# Designing a nanobody against a HigA antidote protein

The target is a bacterial addiction module antidote protein of the HigA family, or possibly one domain of it: MKMHNPPHPGEILREMYLAPLDLSVTRAAEGLGVTRKALSELVNGHTDVSRDMAIRLAKAFPKTDIRFWLDLQLQYDTWQAEQRAGSIKVNPFSAPLAPA

The starting binder is a nanobody: EVQLVESGGGVVQPGGSLRLSCAASGFTFSDYIMSWVRQAPGKGPEWVSSILDDGGSTLYADSVKGRFTISRDNSKNTLYLQMNSLRPEDTALYYCAKELDFFRMGGYSSQGTLVTVSS

Folding the sequences together gives this model.
């Protein structure tokens, strides 16, 4: 099922998981075992949830799982791709019609 | 089994208000983040708002921020959405969802509640 205009997973992470625990980006990055820069770019919507980050987030927030974070990213990516699709031109591959 | 039953929808004029309710059963309501999702005709489902298990933090889609307020009453196992300053583009079938699995809604919501904003 494709969501209409879904939020970036980083916004969900920041607002629904980190902020309620009063976790700074610095403290959260330390606990997740990533750089502050890597986490900052994610929560500000500049980078994607990677496979590795999904594992770390699932361990840090055990009511979630790996698939939860990857599905959030997939919904966001699908919407973004569909907004851009009209600007990318690729013709379907087809069977030859000639020389019949 | 998890049951979510929405109510409070109806027909209102632009600028009007409605309050939606979602009665939850079959799980420990106070343990879960809850969400509202809507589906307008011809569109995919759209996330509207989420609220923490204790009600302490909320998040809204930009399209509804400032007009809609999500709330919950854990003693009544009920989720609410106060919708003010309604616009025709808010016309949709509204669903509540357990957690932030709103992209998995097709398996949980039984009916939703219809909101029609029309002059």

The site combines the target's N-terminal loop (M1 to P7), a largely hydrophobic helical patch (I12, M16, Y17, P20), and a stretch running from K63 into the helix bearing F68, D71 and Q75. At the start, the binder's framework lies along the N-terminal loop, CDR2 meets the patch, and CDR3 reaches the F68 helix. Numbering is sequential along each chain and follows no antibody scheme. All structures and outcomes are computed predictions, untested by experiment.

## CDR2 and the helical patch

What does L52->S do in the binder's CDR2? It is predicted to boost binding and becomes the running best. Leucine rests against target M16 and P20, while serine keeps only P20. Since less contact does better, the leucine may be too bulky for this spot.

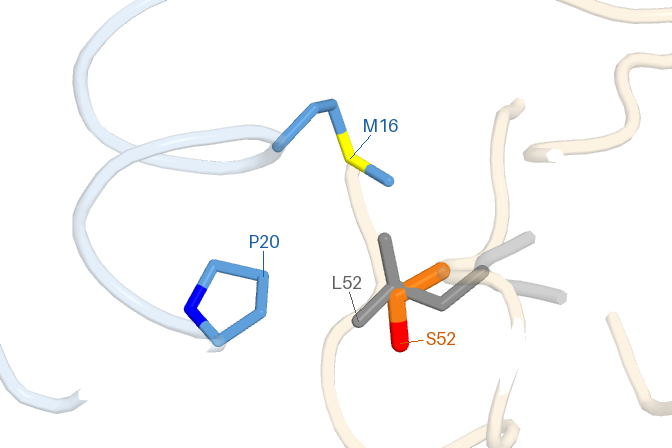
L52->S beside target M16 and P20, with the old side chain gray, the new one orange and target residues blue. Here and below, any dashes link polar atoms that lie close in one sampled model; the text follows the consensus of the predictions, so the two can differ.

How does S52->W + E99->A + F102->W compare? It ranks worse and is dropped. Binder W52 reaches target M16 as well as P20, position 99 has no lasting contact either way, and W102 meets target M3 as phenylalanine does. Renewed crowding at 52 is plausible, but this step cannot separate the edits.

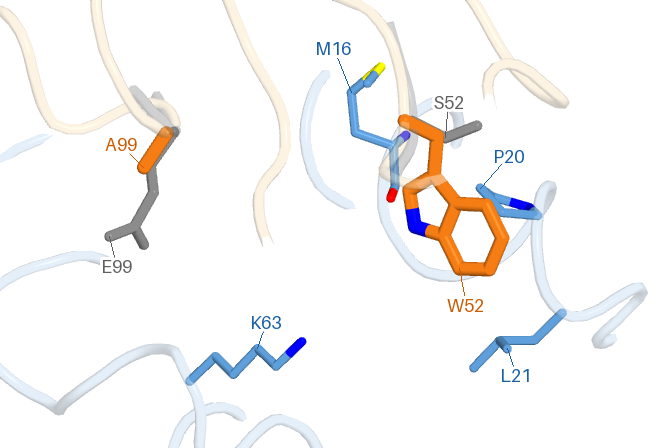
S52->W and E99->A with target M16, P20, L21 and K63.

Does I51->N, next door, matter? The prediction hardly moves, so the running best stands. Both side chains only graze target M16, suggesting that position 51 adds little to the interface.

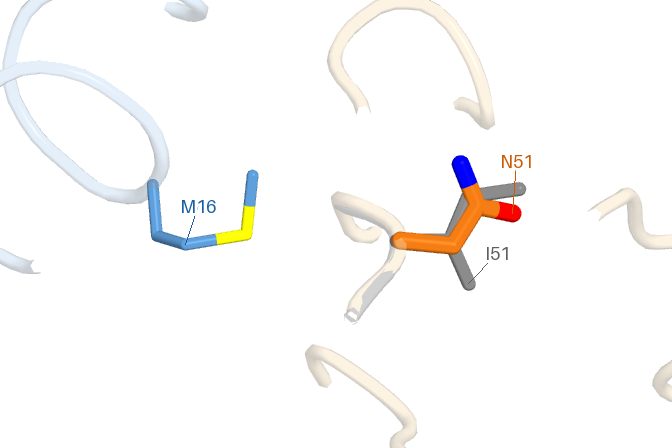
I51->N near target M16.

## CDR1 and CDR2 around target M16

What follows from I33->P in CDR1? The design comes out ahead in the prediction, and proline is carried forward. Like isoleucine, it lies against target M16 and Y17. Elsewhere, binder D31, V37 and S52 gain packing with target K63, M3 and M16 respectively, while binder L100 leaves target M16, Y17 and F68. The compact, rigid proline may let the binder settle differently.

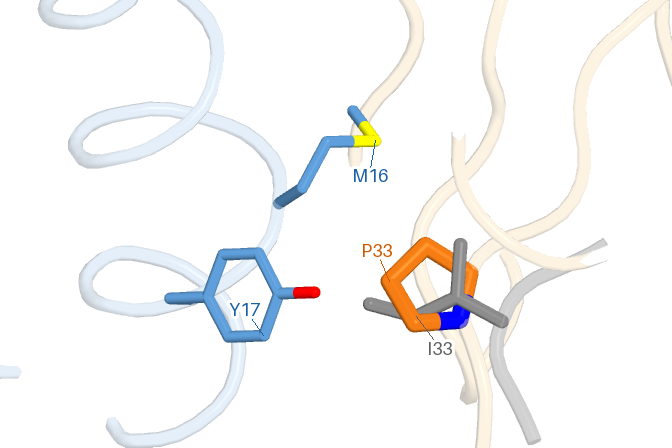
I33->P with target M16 and Y17.

What about a charge, with I51->K? The design ranks about level, and the edit is not kept. Lysine merely brushes target M16, as isoleucine does, and binder V37 loses target M3 at no evident cost.

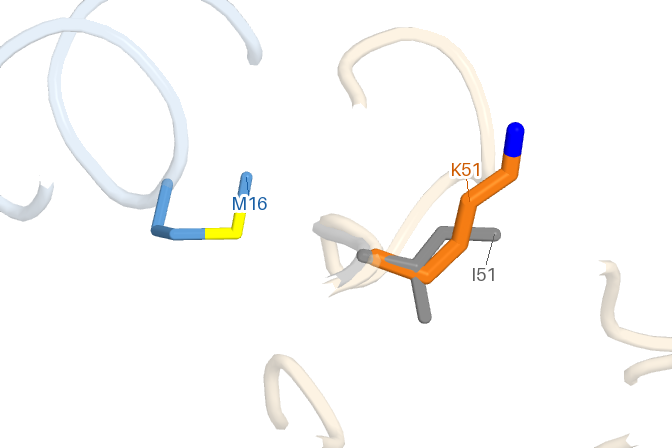
I51->K near target M16.

How does the polar swap S52->N fare? It gives a far poorer predicted binder, so serine stays. S52 now touches target M16, whereas asparagine meets target P20 instead. Binder P33 and L59 also lose M16, which suggests that even a modestly larger side chain can unsettle the packing around this methionine.

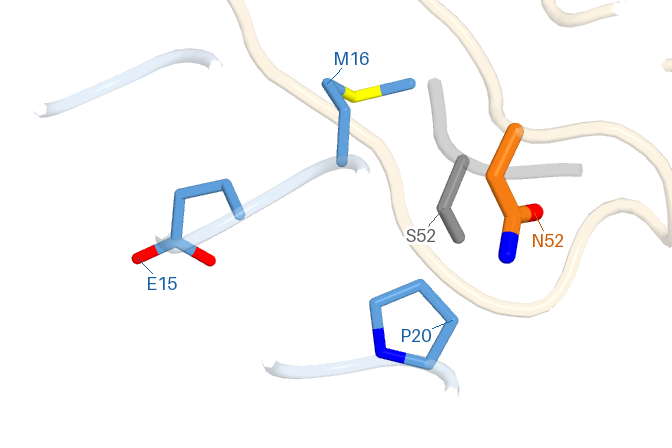
S52->N with target E15, M16 and P20.

Where does P33->Y leave the design? It falls far behind in the prediction and is discarded. Tyrosine keeps target M16 and Y17 and adds a hydrogen bond to the M16 backbone. However, binder D31, V37 and S50 lose their packing with target K63, M3 and M16. The new bond apparently cannot make up for the fit that proline allows.

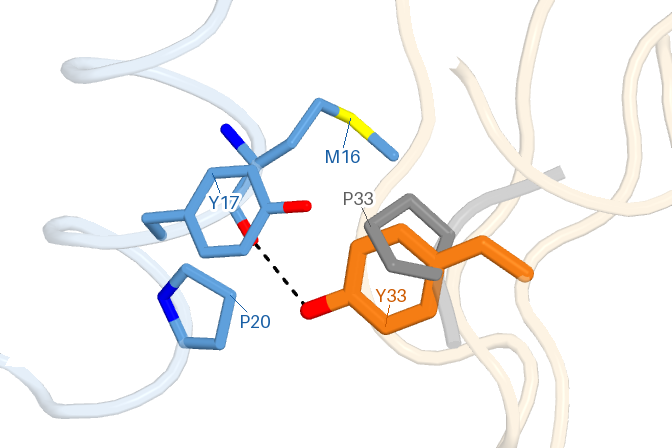
P33->Y with target M16, Y17 and P20.

What happens with D31->Q + S52->F + F102->L? By the model, the design is much less likely to bind, and the running best holds. Binder D31 forms a salt bridge with target K63, which neutral glutamine scarcely reaches. Binder F52 spans target M16 and P20, L102 retains target M3, and P33 loses target M16 and Y17. Lost charge pairing and bulk at 52 are both suspects, though neither is isolated.

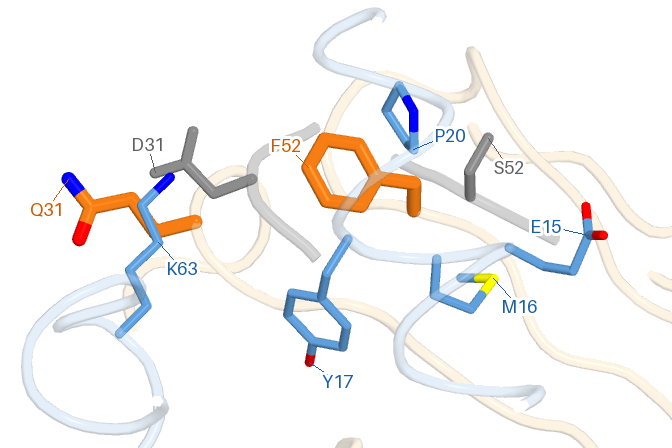
S52->F and D31->Q with target E15, M16, Y17, P20 and K63.

## Side chains facing target I12

Does L100->M in CDR3 shift the ranking? It stays about the same, and leucine is retained. Leucine contacts target P7, I12 and L72, while methionine lies against target F68. One set of hydrophobic contacts seems to stand in for another.

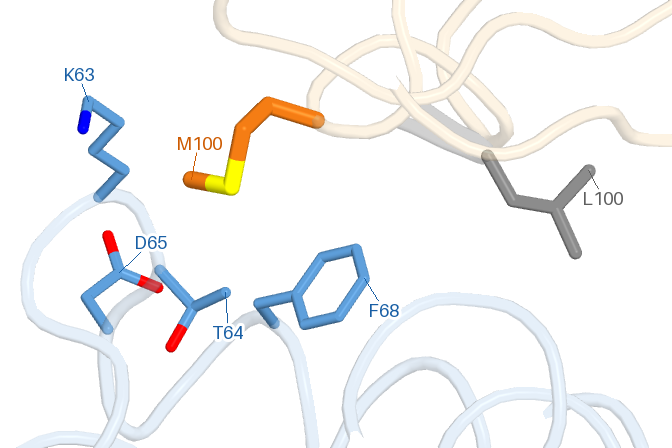
L100->M with target K63, D65 and F68, the old binder overlaid on the new pose.

What is the effect of P33->L + S52->A + L100->Q? The set is predicted to diminish binding sharply and is rejected. Binder L33 keeps target M16 and Y17, A52 trades target M16 for P20, and Q100 trades target P7, I12 and L72 for F68. Losing proline's rigidity, serine's hydroxyl or leucine's hydrophobicity could each contribute.

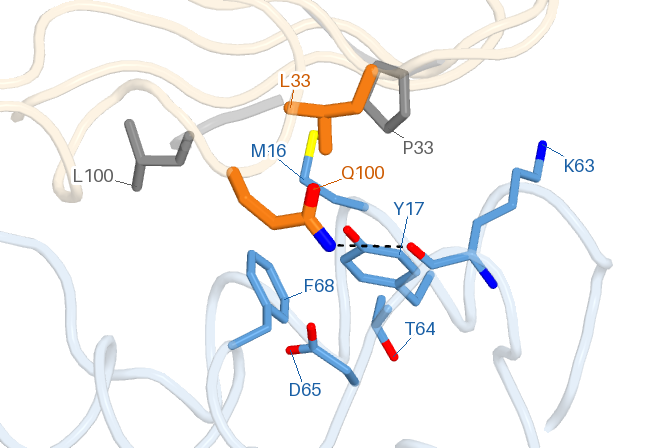
L100->Q and P33->L with target M16, Y17, K63 and F68, the old binder overlaid on the new pose.

And S50->I, at the edge of CDR2? Predicted binding is essentially unchanged, so serine remains. Isoleucine keeps target M16 and adds target I12. There appears to be room for an aliphatic side chain, but the extra contact brings no clear benefit.

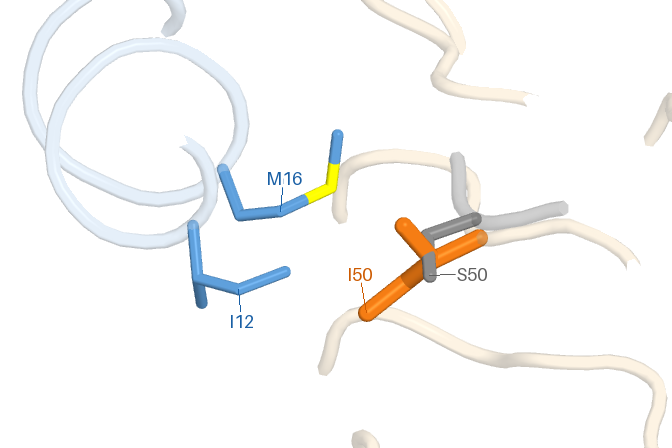
S50->I with target I12 and M16.

## CDR3 and the edge of CDR2

How does D101->N + F102->V + G107->E, all in CDR3, turn out? It yields a better predicted binder and becomes the running best. Binder D101 has no stable partner, but N101 sits against target D71 and hydrogen-bonds to it. A neutral amide can donate a hydrogen bond to a carboxylate that would repel aspartate.

Binder F102 touches only target M3, whereas V102 reaches target M1, K2 and M3 and makes a backbone hydrogen bond to target Q75. The backbone of binder L100 also gains a bond to Q75. Position 107 makes no persistent contact before or after. The contacts point to 101 and 102, but the credit belongs to the whole set.

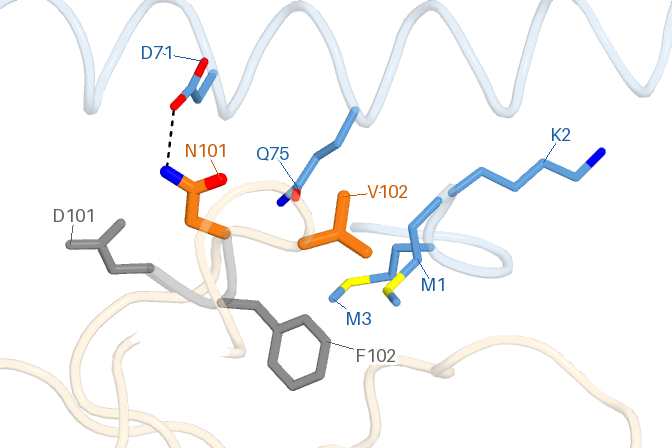
F102->V and D101->N with target M1, K2, M3, D71 and Q75, the old binder overlaid on the new pose.

What does L100->F do in this loop? It ranks worse, and leucine stays. Leucine now touches target M3 and P7, while phenylalanine contacts target I12, M16, F68 and L72 and keeps the backbone bond to Q75. Binder Y32 and S57 lose their packing with target K63 and E15, so the ring may gain its contacts at the expense of the other loops.

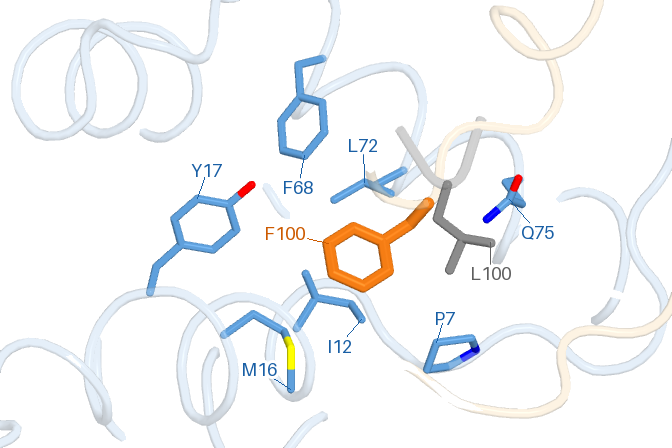
L100->F with target P7, I12, M16, F68, L72 and Q75.

How does Y32->M + S50->M + R104->Y fare? It comes out far behind in the prediction and is set aside. Binder M32 loses tyrosine's contact with target K63, and binder M50 adds target I12 to M16. Binder Y104 removes a positive charge near target R67 but only skims target D65 and F68. Binder N101 also loses its hold on target D71, a potentially costly change that cannot be assigned to one edit.

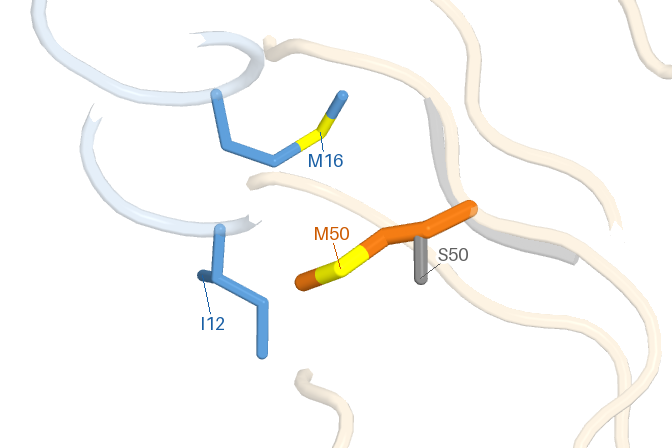
S50->M with target I12 and M16.

What about S50->F alone? It is predicted to diminish binding greatly and is not adopted. Serine touches only target M16, while phenylalanine also reaches target P7 and I12. Binder Y32 and S57 again lose packing with target K63 and E15, as though the ring props the surfaces apart.

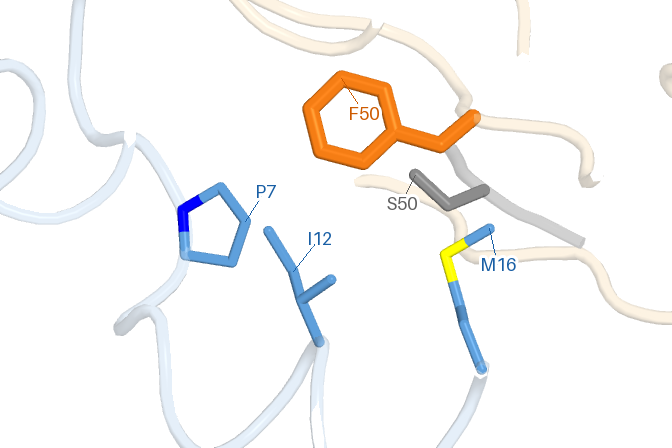
S50->F with target P7, I12 and M16.

What comes of restoring starting residues with P33->I + N101->D + V102->F? The model makes this design far less likely to bind, so the running best is unchanged. Binder I33 still meets target M16 and Y17, but D101 gives up the bond to target D71, and F102 keeps target M3 while losing M1, K2 and Q75. Binder E107 is still present, so it evidently cannot sustain the earlier gains without these residues.

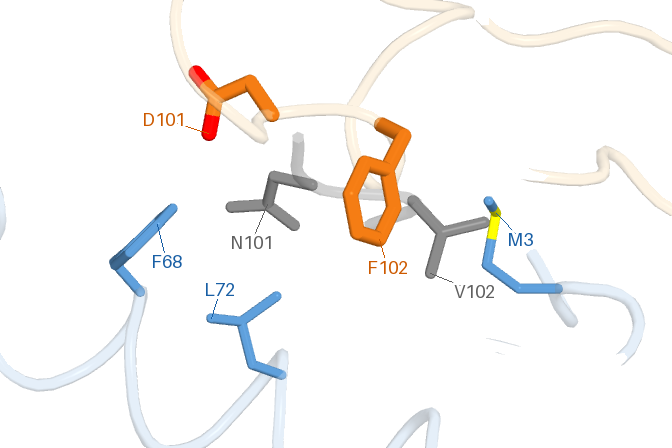
V102->F and N101->D with target M3, F68 and L72, the old binder overlaid on the new pose.

How does a more polar ring do, with S50->H? It ranks far worse, and serine is kept. Histidine touches target M16 as serine does, and binder D53 gains a salt bridge to target K63. Yet binder D31 and Y32 lose their packing with that lysine, and binder P33 loses target M16. Taken with phenylalanine and isoleucine, this suggests that ring shape matters more than polarity at 50.

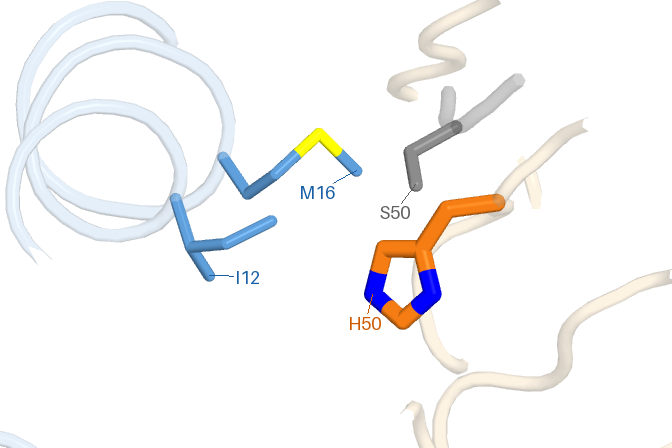
S50->H with target I12 and M16.

## The whole interface

The best design overall carries I33->P + L52->S + D101->N + F102->V + G107->E. It is a far better predicted binder than the start, and its interface is modelled with confidence.

Its sequence is: EVQLVESGGGVVQPGGSLRLSCAASGFTFSDYPMSWVRQAPGKGPEWVSSISDDGGSTLYADSVKGRFTISRDNSKNTLYLQMNSLRPEDTALYYCAKELNVFRMGEYSSQGTLVTVSS

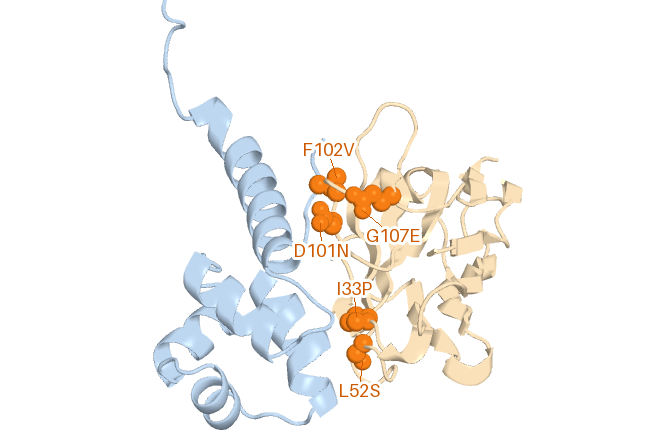
The final complex, with the target pale blue, the binder pale orange and side chains that differ from the start as orange spheres.

The predictions favor compact binder residues around target M16: proline at 33, serine at 52, and serine at 50, where isoleucine is also tolerated. In CDR3 they favor a non-aromatic hydrophobic residue at 100 and, as a set with E107, asparagine at 101 facing target D71 and valine at 102 against the target's N-terminus.

Unedited binder residues carry the rest of the modelled interface. D31 and Y32 meet target K63, S57 and L59 meet target E15, F103 lies on the target's D71 helix, and V37 and P45 to W47 line its N-terminal loop. Binder position 51 tolerates both asparagine and lysine.

The predictions disfavor aromatic rings at binder positions 33, 50 and 100, and leucine or asparagine at 52. Against this target, they tend to reward preserving the fit of neighboring loops over adding contacts with one large side chain.